The target is a helix-turn-helix protein from Alphaproteobacteria.

Target sequence: MAEQLDLKPWDATEFLDSEEMISEYLAVAFEEGDAEEIRIALNNVARARGMSDLQKETGLSRSALYKALGEGGNPTLDTLLAIVKALGVKMSVVG

Starting antibody Fv, with heavy (H:) and light (L:) chains each numbered sequentially: VH: QVQLVQSGAEVKKPGASVKVSCKASGYLFVLFGLNWMRQAPGQGLEWMGWIAPFNGLTTYADKFQGRVTFTLDTSISTAYMELSRLRSDDTAVYYCARDLVFLDFGSTIIDIWGQGTLVTVSS VL: DVVMTQSPLSLPVTLGQPASISCRSSQSLLYSNGINYLHWYLQKPGQSPQLLIYLGSNLESGVPDRFSGSGSGTDFTLKISRVEAEDVGVYYCMQGLTKVRTFGQGTKLEIK

The two are predicted to dock like this:
């Protein structure tokens, strides 16, 4: 009998294995990325953190998170801020 | 546009090493993963491993463990693959390719490929 | 490693006719999230591979809709409803479920 009938997908975001790494990754995306790259970075962090935890912290459904962060997504400002806050990341502006 | 541009063809003798470069443009290099593949003449595609440019985390396929090293120069958005102790059966076109990481809960998609680098190993 | 097996390995087709390529994996590529981690690539003569279909059935941007992907678990099919001259090349399936990525042997599509 095959022991691997329900293999867990390997995810290339495995390098996002600490809150510090997640924070630094998002900082690069927000500092240097365009809107699409920021969405991609948030999606990667959401997968690395775990979607269940993000749903609890934001109060958003899985489908709402998918729509906001998935291909073609364009979250509202409110949704973006809820996600960033749930990820435990603080935003600031430097000039 | 998003593209990966690789270094030119190389001819090497058995026992030598080769270092292939892969320069990214049109996207934020450190946000995406990078894979290396090769294709021997008349053969199919073979995965060699990947690297996370953000922090240098690497995974090598078992077949290449101990002979291949992936490195980066993030200041110029460039990745390198070095293969040592070359044999004639290492003759192949070598590719770098970007992971497509924005899809639904899976970042396992390789979307953009470099043009390939022919490495010929002959005595 | 997950073994990917394509058939046929050589596919001569008359212009304008349909084509079908099979890909079978040694392990299920359907994860409990409902997603099949199977992708299709086309390598045109003298070119690098290009993504055609991702996650079983989704067309990559810019890919003509005469291409389609279907199947689930261990059995997947790429179809071309009407073959054009520009479709010539080698088609590969690839599984993206496990750390070690693996490709099928390739199917060479030629105009006969």
């Amino acid at each position: 009998m095959a022991e691997q009938l329900d293999l867990k997908p390997w995810d290339a975001t495995e390098f996002l294995d600490s809150e510090e790494m997640i924070s630094e990754y998002l900082a690069v995306a927000f500092e240097e990325g365009d809107a699409e790259e920021i969405r991609i970075a948030l999606n990667n962090v959401a997968r690395a953190r775990g979607m269940s935890d993000l749903q609890k912290e934001t109060g958003l459904s899985r489908s709402a998170l998918y729509k906001a962060l998935g291909e073609g997504g364009n979250p509202t400002l409110d949704t973006l801020l809820a996600i960033v806050k749930a990820l435990g990341v603080k935003m600031s502006v430097v000039g | 546009q998003v593209q990966l541009v690789q270094s030119g063809a190389e001819v090497k003798k058995p026992g030598a090493s080769v270092k292939v470069s892969c320069k990214a443009s049109g996207y934020l290099f450190v946000l995406f993963g990078l894979n290396w593949m090769r294709q021997a003449p008349g053969q199919g595609l073979e995965w060699m491993g990947w690297i996370a440019p953000f922090n240098g985390l690497t995974t090598y396929a078992d077949k290449f463990q101990g002979r291949v090293t992936f490195t980066l120069d993030t200041s110029i958005s460039t990745a390198y693959m070095e293969l040592s102790r070359l044999r004639s059966d290492d003759t192949a076109v070598y590719y770098c390719a970007r992971d497509l990481v924005f899809l639904d809960f899976g970042s396992t998609i390789i979307d953009i490929w470099g043009q390939g680098t022919l490495v010929t190993v002959s005595s | 490693d997950v073994v990917m097996t394509q058939s046929p390995l050589s596919l001569p087709v008359t212009l304008g006719q349909p084509a079908s390529i099979s890909c079978r994996s040694s392990q299920s590529l359907l994860y409990s999230n409902g997603i099949n981690y199977l992708h299709w690539y086309l390598q045109k003569p003298g070119q690098s591979p290009q993504l055609l279909i991702y996650l079983g059935s989704n067309l990559e941007s810019g890919v003509p809709d005469r291409f389609s992907g279907s199947g689930s678990g261990t059995d997947f099919t790429l179809k071309i409803s009407r073959v054009e001259a520009e479709d010539v090349g080698v088609y590969y399936c690839m599984q993206g479920l496990t750390k070690v990525r693996t490709f099928g042997q390739g199917t060479k599509l030629e105009i006969k």

All structures and binding outcomes here are computer predictions, not measurements.

## Step 1: H:L103D

H:L103D, in CDR-H3, is expected to help binding. H:Leu103 offers only a backbone hydrogen bond to target Asn43. The aspartate instead forms a salt bridge with target Arg39, rests against Gly70 and hydrogen-bonds to the backbone of Glu71, so a small acid probably suits this polar spot better. Elsewhere, H:Thr108 meets target Trp10 and L:Lys99 pairs with target Glu14, while L:Tyr54 loses its hydrogen bond to target Glu71. This design becomes the baseline.

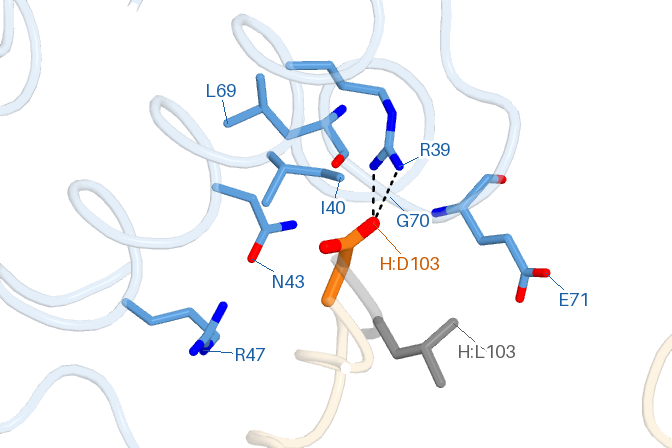
H:L103D, with the old side chain in gray, the new one in orange, and target residues including Arg39, Asn43, Gly70 and Glu71 in blue. Here and below, any dashes link polar atoms that lie close in one sampled model; the text counts only contacts that most of the models share.

## Step 2: L:T98W

In CDR-L3, L:T98W is expected to hurt badly. L:Thr98 only grazes target Trp10, whereas the tryptophan lies along the target loop at Leu7, Lys8 and Pro9. Some packing is gained elsewhere too, but L:Tyr31 loses target Lys8, L:Tyr37 loses target Pro9, and the H:Asp103 salt bridge disappears. The large ring may displace the tyrosines that already cover this loop. The baseline is unchanged.

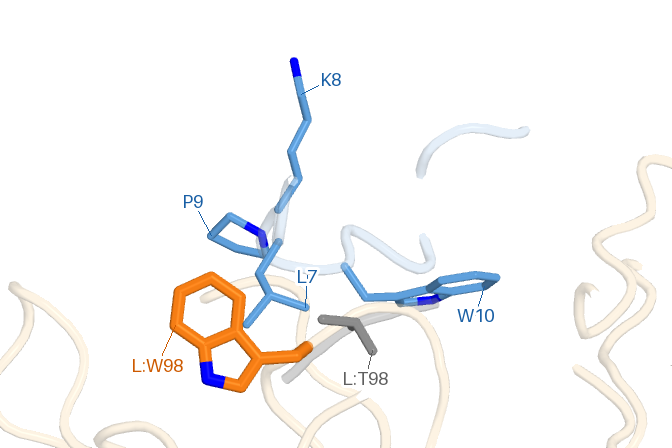
L:T98W beside target Leu7, Lys8, Pro9 and Trp10.

## Step 3: H:Y27K/H:V30M

The CDR-H1 pair H:Y27K/H:V30M is expected to hurt a great deal and is dropped. Both positions have only glancing contact with the target, before and after. Nearby, H:Leu28 trades its backbone hydrogen bond to target Glu37 for packing against Gly33 and Glu37. H:Leu31 loses target Glu37, and H:Phe54 loses target Val28. One or both original residues may support the shape of CDR-H1.

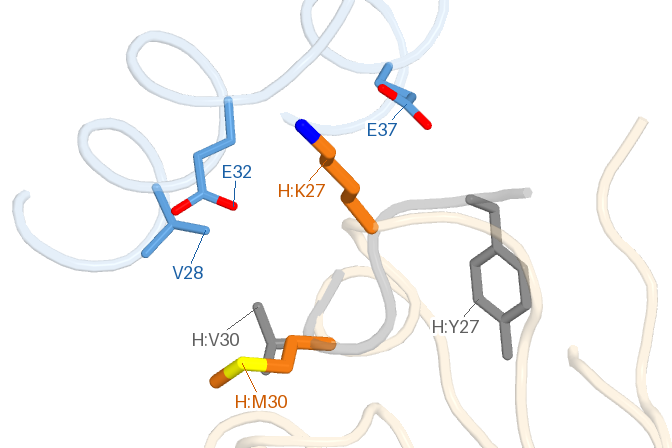
H:Y27K/H:V30M with target Val28, Glu32 and Glu37.

## Step 4: H:T108L

H:T108L, in CDR-H3, is expected to hurt severely. The leucine keeps the threonine's contact with target Trp10 and adds Ala12, but H:Asp103 loses its salt bridge to target Arg39. A longer side chain may shift CDR-H3 at a cost that outweighs the extra packing. The baseline keeps threonine.

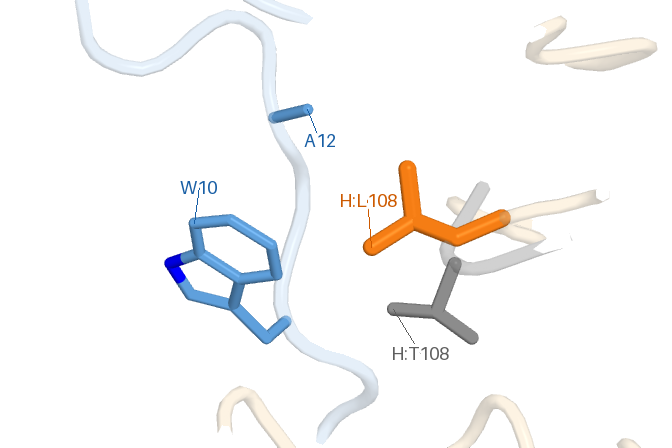
H:T108L next to target Trp10 and Ala12.

## Step 5: H:T108R/L:K99Y

Together, H:T108R/L:K99Y are expected to hurt heavily, and neither is kept. H:Arg108 replaces packing against target Trp10 with a hydrogen bond to its backbone. In CDR-L3, L:Tyr99 still touches that tryptophan but lacks the charge for the lysine's salt bridge to target Glu14. H:Phe54 also loses target Val28, while H:Leu28 gains some packing. Bulk at H:108 and the lost charge pair are both plausible causes.

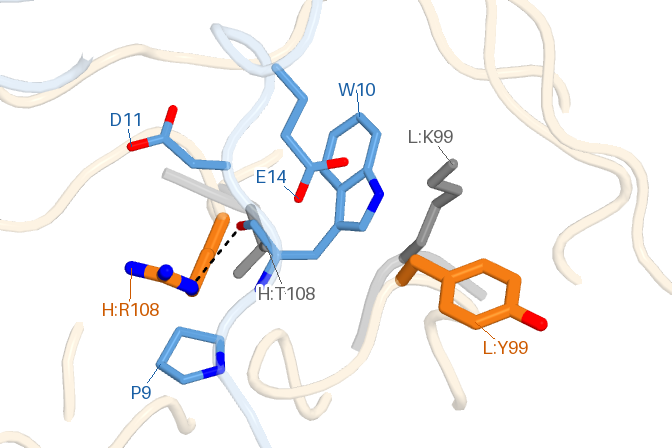
H:T108R/L:K99Y with target Pro9, Trp10, Asp11 and Glu14.

## Step 6: H:W50F

Shrinking a CDR-H2 aromatic with H:W50F is expected to hurt sharply. Both rings contact target Trp10 and Ala12, so the local contacts do not explain the drop. The differences lie in CDR-H3, where H:Thr108 leaves target Trp10 and the H:Asp103 salt bridge breaks. The larger indole, which stays in the baseline, may help hold that loop in position.

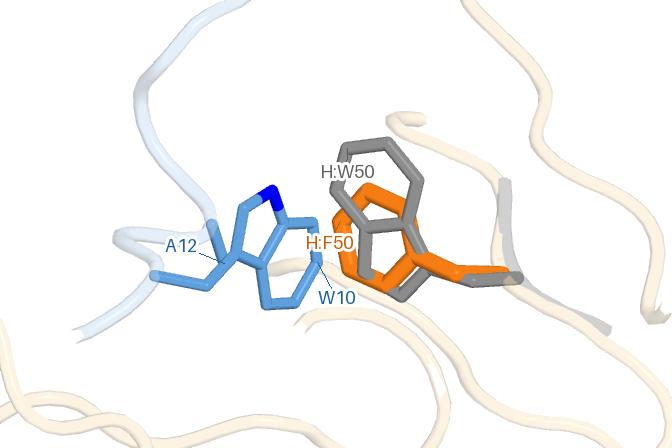
H:W50F beside target Trp10 and Ala12.

## Step 7: H:F54S/H:L57S

H:F54S/H:L57S, both in CDR-H2, is expected to hurt greatly and is discarded. In the baseline, H:Phe54 sits against target Phe15 and a helix face made of Met21, Glu24, Tyr25 and Val28, while H:Leu57 covers target Glu14 and Phe15. The variant cannot be placed reliably on the target, so its contacts are unknown. Serines are probably too small and polar for this largely hydrophobic patch, though their separate effects are unresolved.

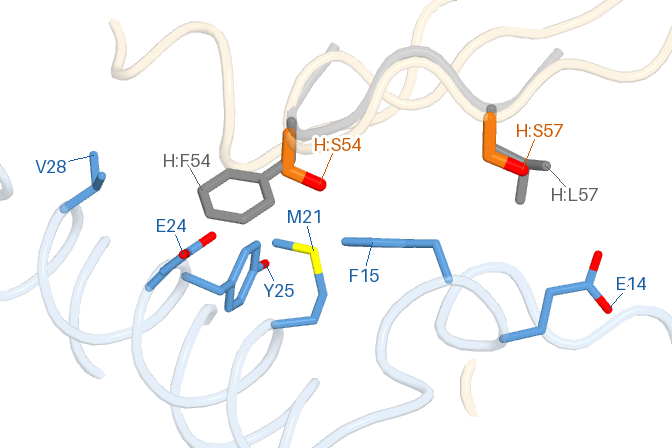
H:F54S/H:L57S with target Glu14, Phe15, Met21, Glu24, Tyr25 and Val28.

## Step 8: H:D103L/L:K99I

The combination H:D103L/L:K99I is expected to hurt badly. It removes the charges that pair H:Asp103 with target Arg39 and L:Lys99 with target Glu14, and the prediction yields no trustworthy arrangement of the complex. Step 1 already favors aspartate over leucine at H:103, but the isoleucine's share of the loss is uncertain. Both charged residues stay.

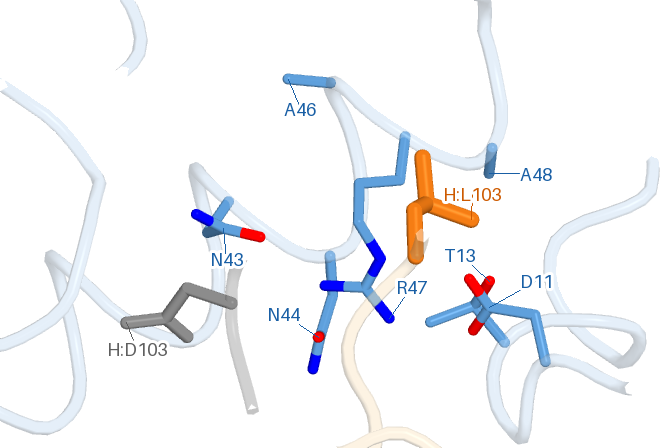
H:D103L, with the variant laid onto the earlier design's pose, and target residues including Asn43, Asn44 and Arg47.

## Step 9: H:L57I/H:D104P

H:L57I/H:D104P is expected to hurt and is not carried forward. H:Ile57 retains target Phe15 but no longer reaches Glu14. In CDR-H3, H:Pro104 touches target Tyr66 as the aspartate does. H:Phe102 gains target Glu71, while the H:Asp103 salt bridge and the contact between H:Thr108 and target Trp10 are lost. Proline's restricted backbone may reshape the loop, although the altered branching at H:57 could also contribute.

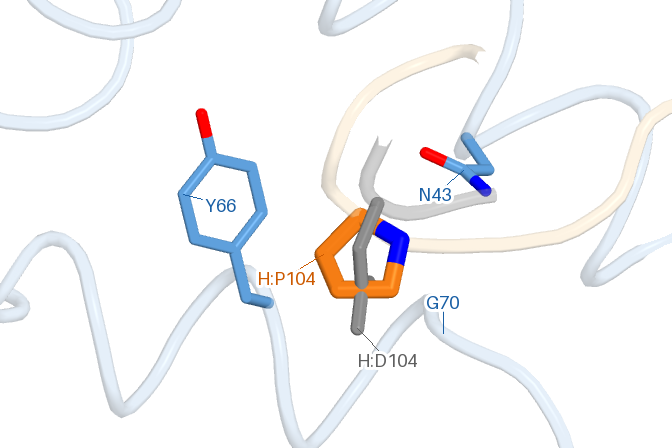
H:D104P near target Asn43, Tyr66 and Gly70.

## Step 10: L:K99W

On its own, L:K99W is expected to hurt. The new ring preserves contact with target Trp10, but the salt bridge to target Glu14 is gone, and no other contact changes. This suggests that the lysine's positive charge supplies something that packing alone cannot. The baseline retains L:Lys99.

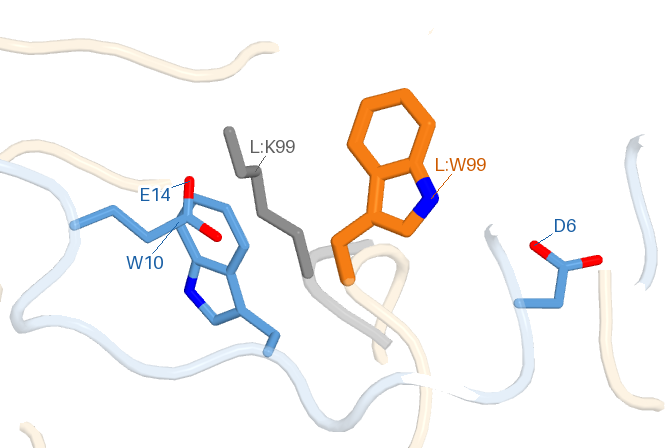
L:K99W with target Asp6, Trp10 and Glu14.

## Step 11: H:L28T/H:T108V

Spanning CDR-H1 and CDR-H3, H:L28T/H:T108V is expected to help, and both mutations enter the baseline. H:Thr28 gives up the leucine's contact with target Glu32, keeps the backbone hydrogen bond to target Glu37, and adds a side-chain hydrogen bond to the same residue. H:Val108 lies against target Asp11 and Ala12 instead of Trp10. Nearby, H:Leu31 moves from target Glu37 to Val28, and H:Phe32 picks up Glu37.

A hydroxyl is a natural partner for glutamate, and valine offers a nonpolar surface of about threonine's size and shape. Either or both could account for the gain.

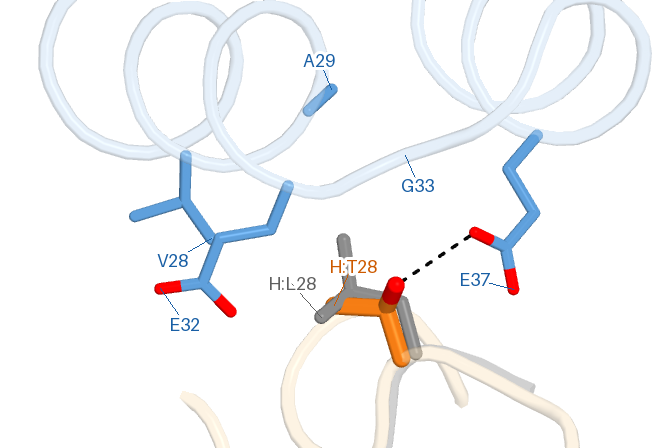
H:L28T among target Val28, Ala29, Glu32, Gly33 and Glu37.

## Step 12: H:F54L

H:F54L is expected to make little difference. The leucine holds on to target Phe15, Met21, Glu24 and Tyr25. It falls short of target Val28, but H:Val30 takes up that contact, and H:Leu31 regains target Glu37. A sizeable hydrophobic side chain seems to be enough here, even without a ring. With no clear gain, phenylalanine stays.

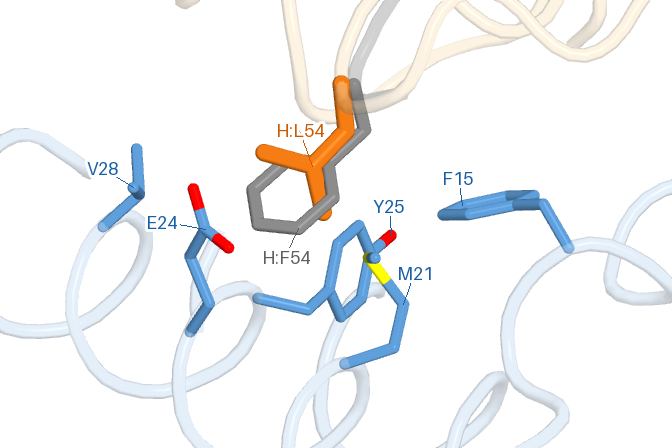
H:F54L against target Phe15, Met21, Glu24, Tyr25 and Val28.

## Step 13: H:V101E/L:L97F

The expected effect of H:V101E/L:L97F is roughly neutral. In CDR-H3, H:Glu101 turns the valine's contact with target Arg47 into a salt bridge and also touches Asn44. In CDR-L3, L:Phe97 keeps target Pro9 and the backbone-to-backbone hydrogen bond with Trp10, and extends to Leu7 and Lys8. The added contacts do not explain the flat result; the mutations may offset each other, or each may do little. Neither is adopted.

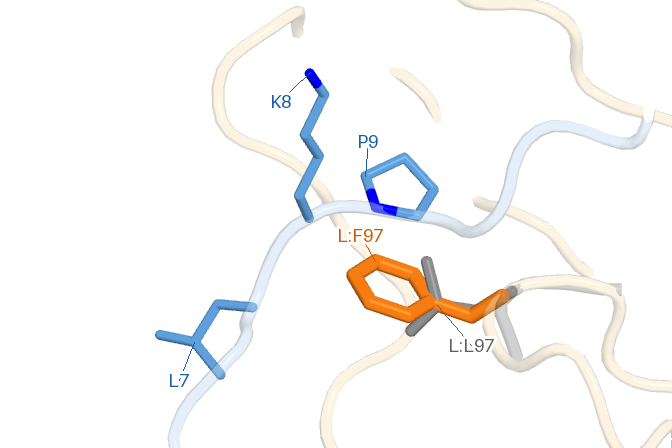
L:L97F alongside target Leu7, Lys8 and Pro9.

## Step 14: H:F54Y

Adding a hydroxyl through H:F54Y is expected to hurt severely. The tyrosine hydrogen-bonds to target Glu24 and still contacts Met21 and Val28, but it loses Phe15 and Tyr25. New contacts from H:Thr28, H:Val30 and H:Pro53 do not make up for the change. Since leucine keeps target Phe15 and Tyr25 and is tolerated, the hydroxyl probably draws the ring out of its hydrophobic seat. The mutation is dropped.

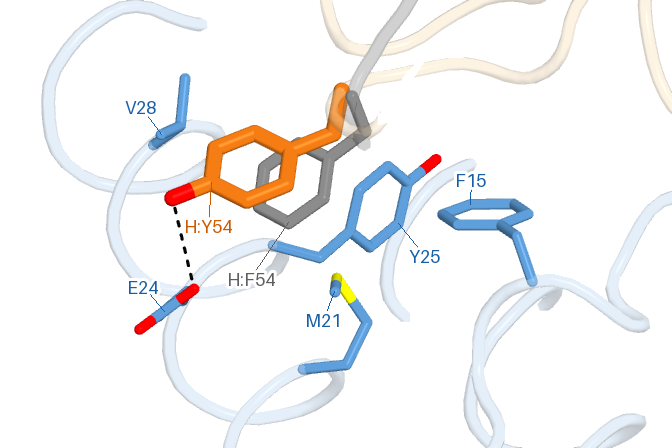
H:F54Y with target Phe15, Met21, Glu24, Tyr25 and Val28.

## Step 15: H:L57K

H:L57K is expected to hurt. The lysine keeps the leucine's contacts with target Glu14 and Phe15 and adds a salt bridge to Glu14, while H:Val108 gains target Trp10. These contacts do not account for the loss. One possibility is that, with L:Lys99 already paired to that glutamate, another charge earns too little to repay its partial burial. Leucine remains.

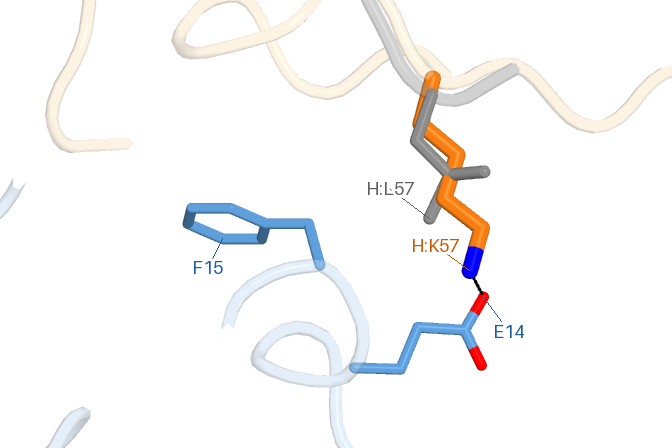
H:L57K beside target Glu14 and Phe15.

## Step 16: H:L57Y/L:K99R

As a pair, H:L57Y/L:K99R is expected to hurt, so the baseline stands. H:Tyr57 maintains contact with target Glu14 and Phe15 and adds a hydrogen bond to Glu14. L:Arg99 reproduces the lysine's contact with target Trp10 and its salt bridge to Glu14. No lost contact explains the result, though larger side chains may crowd the same glutamate.

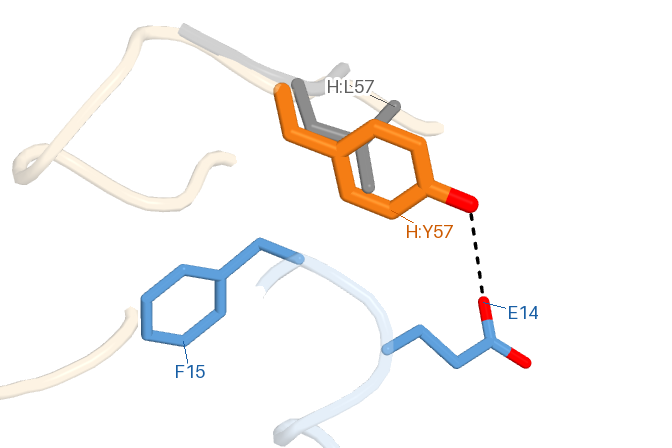
H:L57Y next to target Glu14 and Phe15.

## The resulting design

The best design is the baseline from step 11, carrying H:L28T/H:L103D/H:T108V. It is predicted to bind far better than the starting Fv, with moderate confidence in the modelled interface.

Final sequence: VH: QVQLVQSGAEVKKPGASVKVSCKASGYTFVLFGLNWMRQAPGQGLEWMGWIAPFNGLTTYADKFQGRVTFTLDTSISTAYMELSRLRSDDTAVYYCARDLVFDDFGSVIIDIWGQGTLVTVSS VL: DVVMTQSPLSLPVTLGQPASISCRSSQSLLYSNGINYLHWYLQKPGQSPQLLIYLGSNLESGVPDRFSGSGSGTDFTLKISRVEAEDVGVYYCMQGLTKVRTFGQGTKLEIK

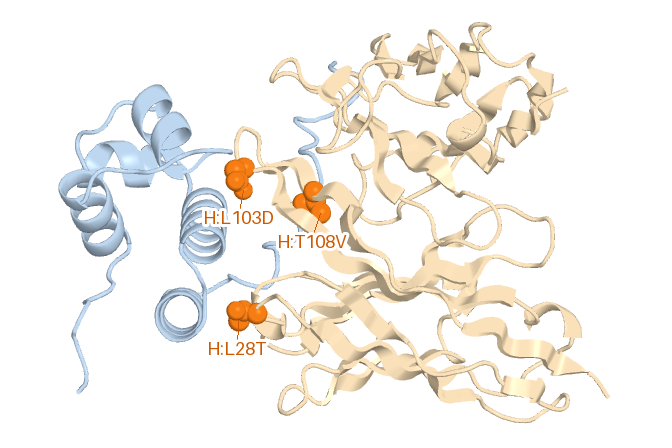
The whole final complex, with the target in pale blue, the binder in pale orange, and side chains that differ from the start as orange spheres.

## What this target wants

On the target patch formed by Phe15 and the helix face from Met21 to Val28, the predictions favor a sizeable, fully nonpolar residue at H:54. Phenylalanine and leucine serve about equally, while tyrosine is expected to hurt badly. Leucine is preferred at H:57, although only lysine is tested there in isolation. Next to this patch, H:Leu31 and H:Phe32 provide hydrophobic packing, and H:Thr28 offers a hydroxyl to target Glu37.

Along the target loop from Leu7 to Glu14, the favored arrangement has L:Tyr31 and L:Tyr37 against target Pro9, a backbone hydrogen bond from L:97 to target Trp10, tryptophan at H:50, and lysine at L:99 for target Glu14. A compact, beta-branched residue appears to suit H:108, with valine's benefit seen only alongside H:Thr28.

At H:103, aspartate is favored over leucine. Its salt bridge to target Arg39 disappears in several poorer variants, but the final model also shows only its contact with target Gly70, so that bridge is an uncertain explanation.

The predictions argue against bulky residues at L:98 or H:108, a smaller ring at H:50, loss of the charge at L:99, and polar replacements in the CDR-H2 hydrophobic patch. Extra contacts alone are a poor guide on this target, as several variants add them and are still expected to bind less well.